# A minibinder against a DUF192 domain-containing protein

A histidine sits in a loop of the target, a DUF192 domain-containing protein from Anaerolineae, with leucine and methionine side chains nearby. A 63-residue minibinder lays its strands across this surface and the neighbouring helices. Every structure and outcome here is a prediction model's view of the interface, and none comes from an experiment.

Target sequence: MNPMSIVEIKNLSRPLHQPLQVAYCKDFGCKLRGLTFRRALAMDEGLLMDNLRESKLDSAIHMMGVFFDLGIIWLGEDLKVIDRQFARRWLSILSPSRPARYILEVHPDRLGEFEIGHEISY

Starting binder sequence: QELSYSLEVAEVEIGGKRQPAFVLTISDDDGDSKIYVLTPDGLYAFAKNDEDLSRRLKVFRIR

Predicted complex (target, then binder):
């Protein structure tokens, strides 16, 4: 199993309050696992899932098997924020307002650092 | 385009093993779906258009 690469997330529209380094995830197994069965997520870590295309169905998320709350940020092909939502552990099933390519999962306290239309790089 | 969701508690059979599960189906307007199944053994995913779906996943619902 190849180790997942780590990328640094930057918000080109508004500097983040602290670094954000996330696992970049584009293969099927990585996306299926997500953050399930993990004990915790720190303020400076997360997951960036890449659907490789804009899709609403592929951008829906579930929290089954996820033991902590998350902030969810969906990005388009252009890396601009499409939508952002709070996800409650175990219970949430969420989808973006329009088709997205990327799903960025972070500690919920980081959610306020992203607004619709912000341009993201990694 | 709208997504619909259904979540049910059922027994499932995967690989010949019958066990309790949460079964989440997420569907779009075009008839495509993703099915997530959480069992004590882990999390599984299936697509509705999987040609082998009925062999790979059996769901036993309460009537």
């Amino acid at each position: 199993m190849n180790p997942m690469s780590i990328v640094e997330i930057k918000n080109l529209s508004r500097p983040l309050h602290q670094p954000l380094q996330v696992a970049y995830c584009k293969d099927f197994g990585c996306k299926l696992r997500g953050l399930t069965f993990r004990r915790a997520l720190a303020m400076d870590e997360g997951l960036l899932m890449d659907n490789l295309r804009e899709s609403k169905l592929d951008s829906a998320i579930h929290m089954m098997g996820v033991f902590f709350d998350l902030g969810i940020i969906w990005l388009g092909e252009d890396l601009k924020v499409i939508d952002r939502q709070f996800a409650r552990r175990w219970l949430s099933i969420l989808s973006p307002s329009r088709p997205a390519r990327y799903i960025l999962e972070v500690h919920p306290d980081r959610l306020g650092e992203f607004e619709i239309g912000h341009e993201i790089s990694y | 385009q709208e997504l619909s969701y259904s979540l049910e508690v059922a027994e499932v059979e995967i690989g010949g093993k019958r066990q309790p599960a949460f079964v989440l189906t997420i569907s779009d307007d075009d008839g495509d779906s993703k099915i997530y199944v959480l069992t004590p053994d882990g999390l599984y995913a299936f697509a509705k258009n999987d040609e082998d779906l009925s062999r790979r996943l059996k769901v036993f619902r309460i009537r």

Each trial edits the parent sequence, meaning the best binder so far, and is compared with it.

## Between target Phe37 and Leu32

Trial 1 changes leucine 38 to lysine. The variant is a drop, predicted to bind the target far worse. In the parent sequence, Leu38 on the third strand rests against target Phe37 and Met64. With lysine, the binder has no reliable placement on the target, plausibly because a charge is costly to bury between these nonpolar side chains.

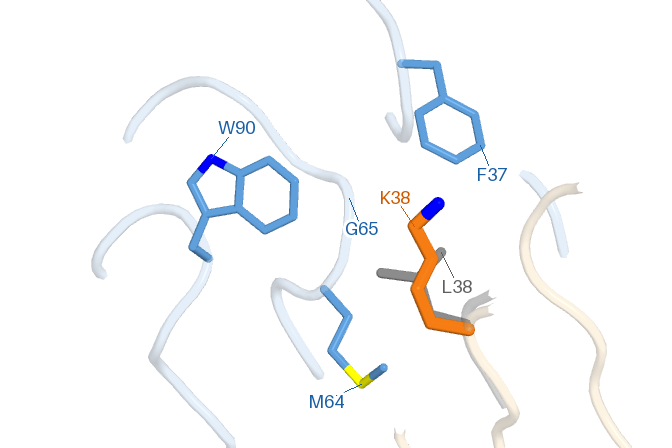
Leucine 38 to lysine, with the old side chain in gray, the new one in orange, and target Phe37, Met64, Gly65 and Trp90 in blue. These views use one predicted model apiece and draw its polar contacts as dashes; the description keeps to bonds found in a majority of the models.

Trial 2 combines isoleucine 26 to leucine with leucine 43 to isoleucine. The model suggests that the pair lowers affinity. On the second strand, Leu26 only grazes target Leu57 and Ala60, where isoleucine packs properly. On the fourth, Ile43 keeps target Leu32 but loses His62. Both edits merely move a branch point, so shape probably matters, though their effects cannot be separated.

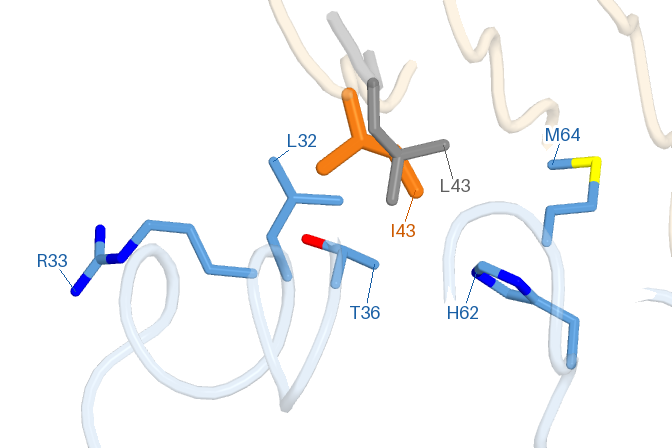
Leucine 43 to isoleucine, near target Leu32, Thr36, His62 and Met64.

## Around target Asp58 and His62

Trial 3 tests alanine 47 to arginine, and the variant is predicted to bind more strongly than the parent sequence. Ala47, on the fourth strand, has no steady contact, whereas arginine forms a salt bridge with target Asp58. Binder Lys34 gives up its own bridge to that aspartate and hydrogen-bonds to the backbone of target Leu57 and Ala60, while binder Asp32 settles against Leu57. The richer network apparently outweighs the like charge of target Arg53 nearby. Arg47 is carried forward.

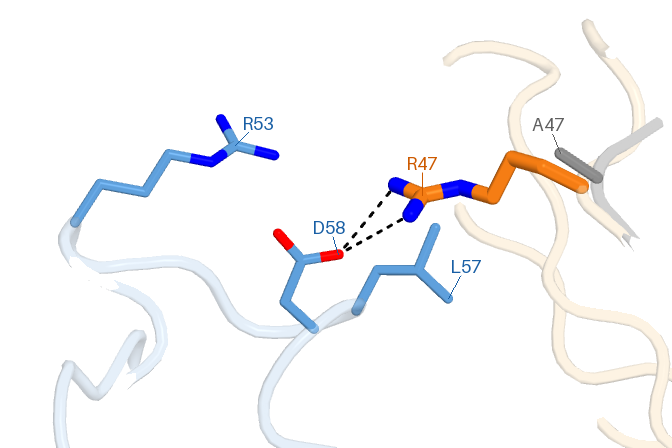
Alanine 47 to arginine, with target Arg53, Leu57 and Asp58.

Trial 4 pairs tyrosine 5 to leucine with tyrosine 36 to glutamine. This variant is a drop, with far worse predicted binding. In the parent sequence, Tyr5 on the first strand lies on target Ile93 and hydrogen-bonds to Ser95, and Tyr36 on the third covers target Leu32 and His62. Without the two rings, no dependable arrangement of the complex emerges. Either substitution, or both, could be responsible.

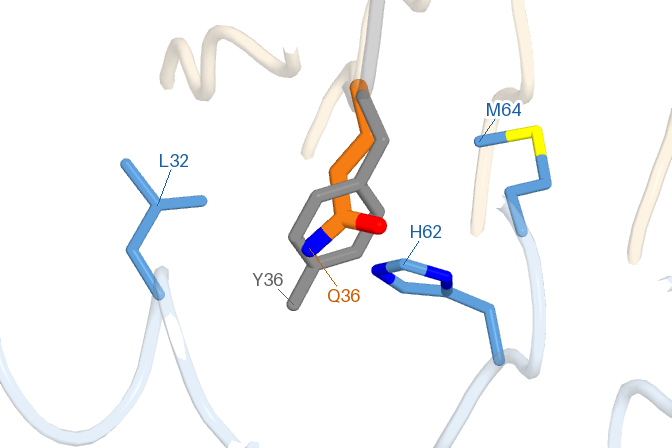
Tyrosine 36 to glutamine, laid onto the parent sequence's pose, beside target Leu32, His62 and Met64.

Trial 5 makes two third-strand edits, aspartate 32 to isoleucine and tyrosine 36 to phenylalanine. The model puts affinity far lower than before. Both new side chains keep the old partners: target Leu57 for Ile32, and target Leu32 and His62 for Phe36. The visible change is at binder Lys34, which leaves its backbone hydrogen bonds and returns to target Asp58. That may contribute, but it is unclear which edit causes it.

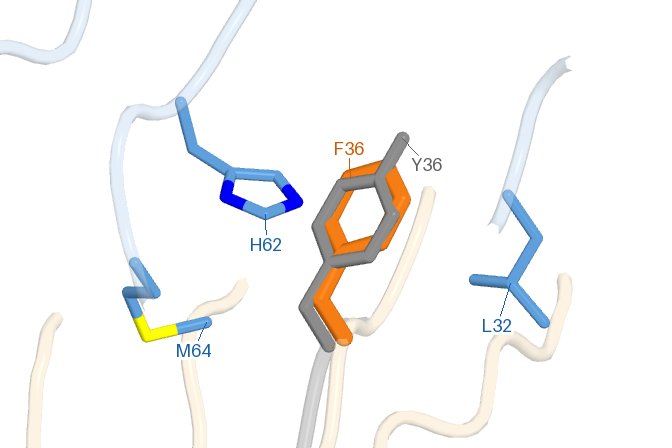
Tyrosine 36 to phenylalanine, with target Leu32, His62 and Met64.

Trial 6 changes leucine 38 to isoleucine, and the variant is expected to bind less strongly than the parent sequence. Ile38 keeps target Met64 but no longer reaches Phe37, and binder Phe22 replaces Leu24 against the methionine. Together with the lysine result, this suggests that the position needs both a nonpolar side chain and leucine's reach.

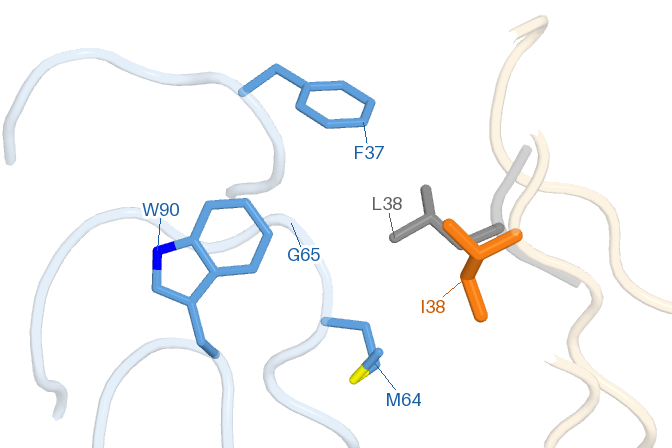
Leucine 38 to isoleucine, among target Phe37, Met64, Gly65 and Trp90.

Trial 7 takes lysine 34 to tyrosine. It is a drop, modelled as binding the target worse. Tyr34 packs against target Leu57 and Asp58 and hydrogen-bonds to the aspartate, but lysine's bonds to the target backbone disappear, as does the salt bridge from binder Arg47. The new contact with Asp58 seems a poor exchange for that network.

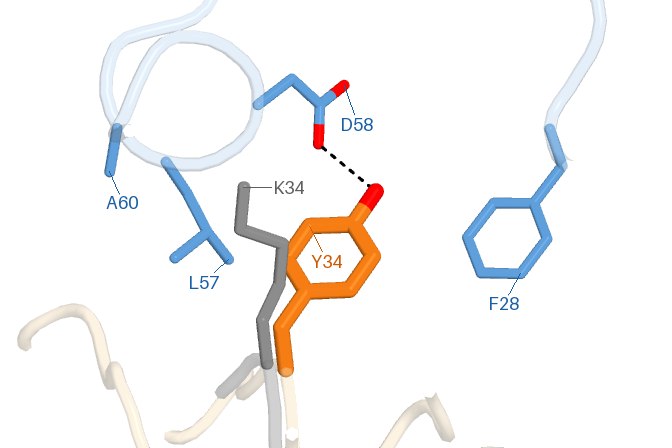
Lysine 34 to tyrosine, near target Phe28, Leu57, Asp58 and Ala60.

Trial 8 changes tyrosine 36 to arginine. The model suggests that this leaves affinity higher than before. Arg36 stays against target His62 but loses tyrosine's contact with target Leu32. Meanwhile, binder Lys34 adds a hydrogen bond to the backbone of target Asp58, and binder Leu3 meets target Ser95. Arginine's flat guanidinium group can lie against a histidine ring, but the benefit may come from these adjustments elsewhere. Arg36 joins the parent sequence.

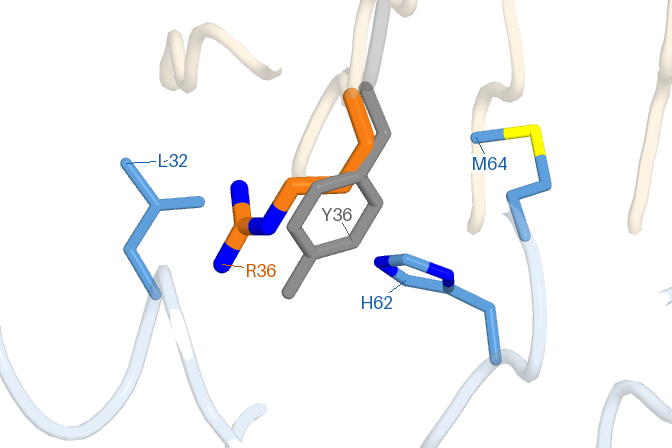
Tyrosine 36 to arginine, beside target Leu32, His62 and Met64.

## From target Ile93 to Lys56

Trial 9 tests tyrosine 5 to phenylalanine, and the variant is predicted to bind about as strongly as the parent sequence. The ring still rests on target Ile93, while the hydrogen bond to Ser95 goes with the hydroxyl. That bond therefore appears dispensable. With nothing gained, Tyr5 stays.

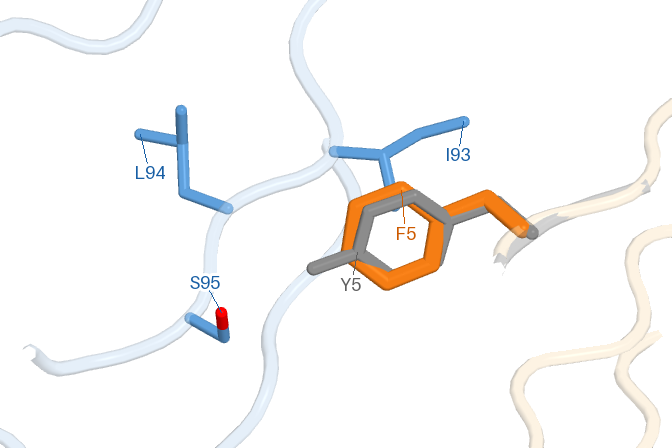
Tyrosine 5 to phenylalanine, with target Ile93, Leu94 and Ser95.

Trial 10 changes leucine 43 to valine. The variant is a drop, with weaker computed binding. Like isoleucine in trial 2, valine holds target Leu32 and loses His62, and this time the edit stands alone. A side chain that branches close to the backbone seems unable to span both target residues as leucine does.

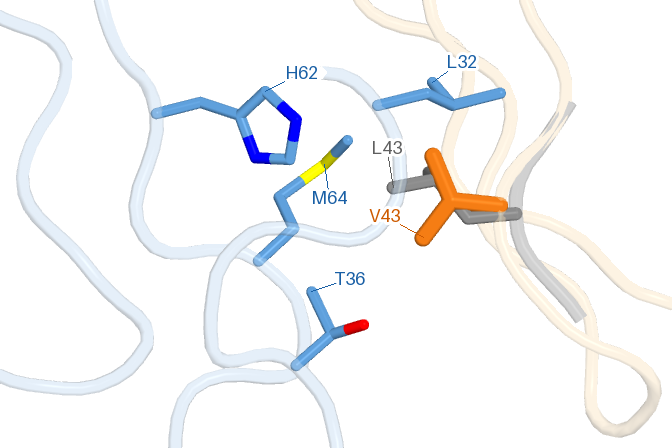
Leucine 43 to valine, near target Leu32, Thr36, His62 and Met64.

Trial 11 changes leucine 24 to methionine, on the second strand. The model suggests a large fall in affinity. Met24 meets the same target residues as leucine, namely His62, Met64 and Ile93, and the only contact lost is between binder Leu38 and target Phe37. A flexible, unbranched chain may fill this space less well, but the contacts hardly explain the size of the effect.

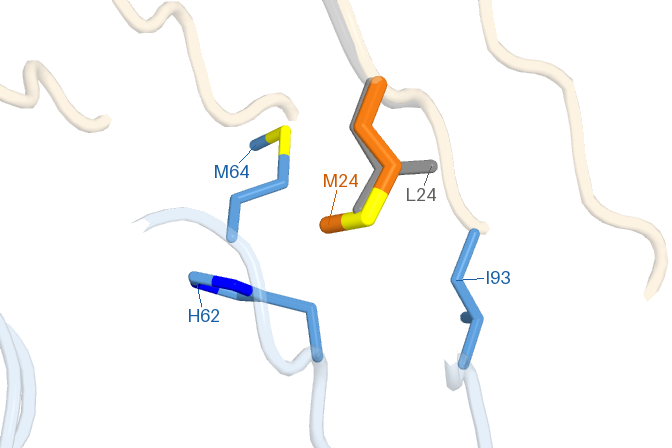
Leucine 24 to methionine, against target His62, Met64 and Ile93.

Trial 12 combines glutamine 1 to glutamate with lysine 58 to glutamate, and the variant is expected to bind far less strongly than the parent sequence. At the binder's N-terminus, Glu1 keeps the backbone hydrogen bond to target Lys56 and adds some packing against it. Glu58, on the fifth strand, brushes target Phe28, where lysine has no steady contact. Elsewhere, binder Leu3, Ile26 and Asp32 lose target Ser95, Ile93 and Leu57, respectively. The added negative charge may unsettle the interface, but neither edit can be singled out.

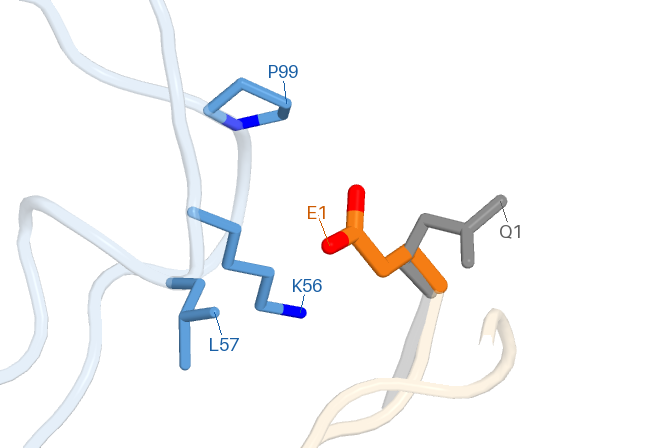
Glutamine 1 to glutamate, with target Lys56, Leu57 and Pro99.

## The central strands and the target helices

Trial 13 pairs aspartate 28 to asparagine with arginine 36 to valine. The variant is a drop, predicted to bind worse. Binder position 28, on the second strand, only skims target Leu57 with either side chain. Val36 touches target His62 and Met64, but the two contacts that arrive with arginine in trial 8 vanish: binder Leu3 to target Ser95, and binder Lys34 to the backbone of target Asp58. This points toward position 36 without isolating it.

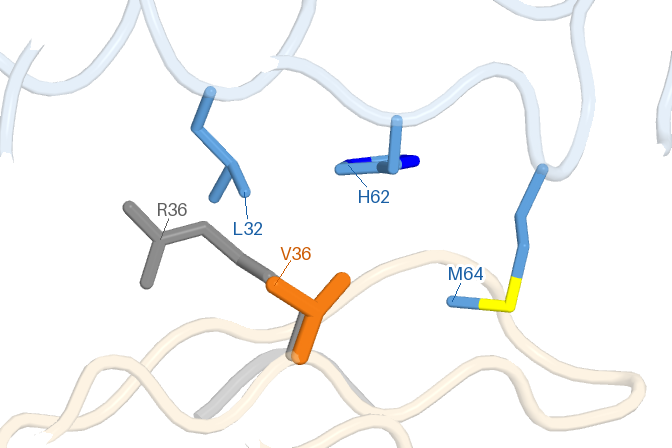
Arginine 36 to valine, beside target Leu32, His62 and Met64.

Trial 14 makes the edits serine 33 to alanine and alanine 45 to glycine. The model suggests that together they raise affinity. Position 33, on the third strand, remains at the fringe of target Leu57. On the fourth strand, Ala45 packs against target Phe28 and Leu32, whereas glycine only just reaches them. Binder Arg36 now contacts target Leu32, although binder Leu3 and Ile26 lose target Ser95 and Ile93. Removing a methyl group may let the sheet settle closer to the helix, but the credit belongs to the pair, and both edits are carried forward.

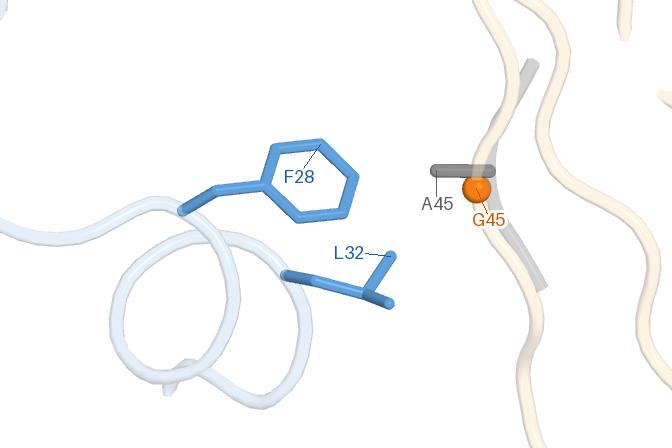
Alanine 45 to glycine, facing target Phe28 and Leu32.

Trial 15 tests lysine 34 to phenylalanine, and the variant is predicted to bind less strongly than the parent sequence. Phe34 preserves the packing on target Leu57 and Ala60, and binder Leu43 picks up target Phe37. However, a phenyl ring cannot replace lysine's hydrogen bonds to the backbone of target Leu57, Asp58 and Ala60. As with tyrosine, their loss is the likely cost.

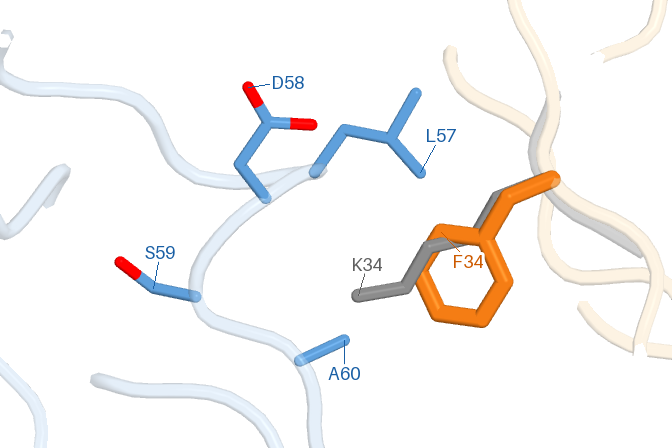
Lysine 34 to phenylalanine, with target Leu57, Asp58, Ser59 and Ala60.

Trial 16 changes leucine 24 to tryptophan. This is a drop, with far worse modelled binding. Trp24 keeps target Met64 and Ile93 but loses His62. Binder Ile26 regains Ile93, while binder Lys34 slips off target Ala60. Since both methionine and tryptophan fare badly, the position appears to need leucine's particular shape as well as its nonpolar character.

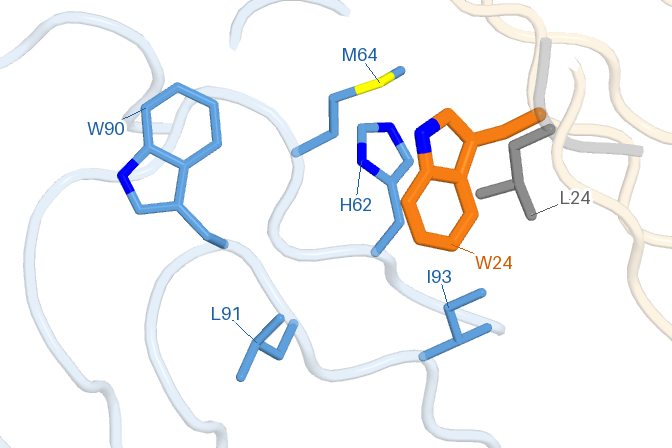
Leucine 24 to tryptophan, among target His62, Met64, Trp90 and Ile93.

Trial 17 combines alanine 33 to leucine with leucine 43 to lysine. The model places affinity far below that of the parent sequence. Leu33 makes as little contact with target Leu57 as alanine does. Lys43 retains target Leu32 and His62 and adds hydrogen bonds to target Thr36 and the Leu32 backbone. However, binder Arg36 loses target Leu32, and binder Lys34 loses target Ala60 packing and its bond to the Asp58 backbone. Burying a charge close to Arg36 may cost more than the new bonds repay, though Leu33 could also contribute.

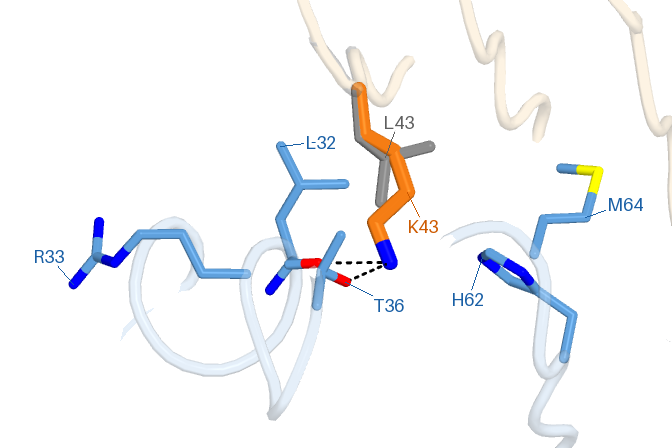
Leucine 43 to lysine, near target Leu32, Thr36, His62 and Met64.

Trial 18 changes lysine 34 to tryptophan, and the variant is expected to bind about as strongly as the parent sequence. Trp34 keeps a hydrogen bond to the backbone of target Leu57, packs on Leu57 and Ala60, and extends to His62. Binder Leu43 also gains target Phe37. Unlike tyrosine and phenylalanine, tryptophan preserves a backbone bond, which with the broader packing may offset the bonds it loses. Lys34 stays.

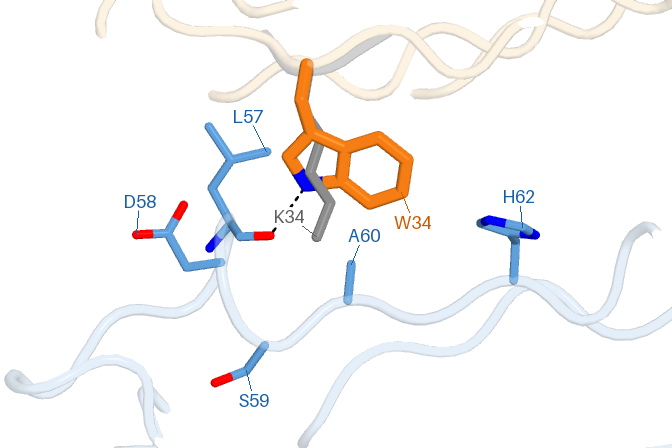
Lysine 34 to tryptophan, with target Leu57, Asp58, Ala60 and His62.

## The whole interface

The best design is the trial 14 variant, which carries alanine 47 to arginine, tyrosine 36 to arginine, serine 33 to alanine and alanine 45 to glycine. Its interface is modelled with confidence, and it is predicted to bind far better than the starting binder.

Final binder sequence: QELSYSLEVAEVEIGGKRQPAFVLTISDDDGDAKIRVLTPDGLYGFRKNDEDLSRRLKVFRIR

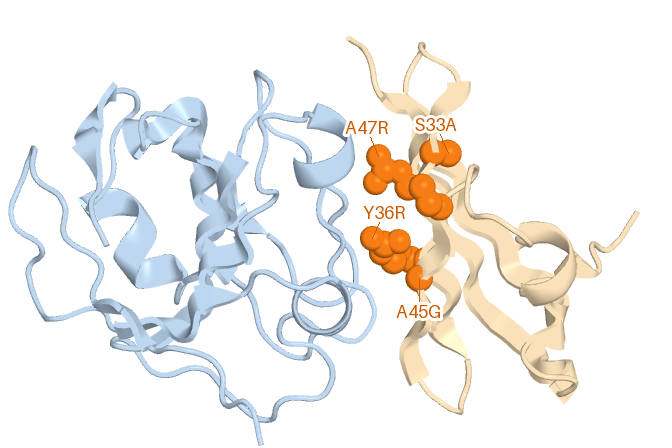
The final complex, with the target in pale blue, the binder in pale orange, and side chains that differ from the start as orange spheres.

The predictions favor a nonpolar core of three binder leucines: Leu24 against target His62, Met64 and Ile93, Leu38 against target Phe37 and Met64, and Leu43 against target Leu32 and His62. Binder Leu3 and Ile26 cover target Leu57, and an aromatic ring at binder position 5 serves on target Ile93, with or without a hydroxyl.

Beside this core, they favor arginine at binder position 47 to pair with target Asp58, and arginine at 36 against target Leu32 and His62. Binder position 34 does best with a side chain that hydrogen-bonds to the target backbone around Leu57, either lysine or tryptophan. Small residues at binder positions 33 and 45 are favored as a pair.

The predictions argue against reshaping the core leucines, even conservatively, against lysine at binder position 38 and probably 43, and against tyrosine or phenylalanine at 34. They also disfavor the combination of glutamates at binder positions 1 and 58, and that of isoleucine at 32 with phenylalanine at 36.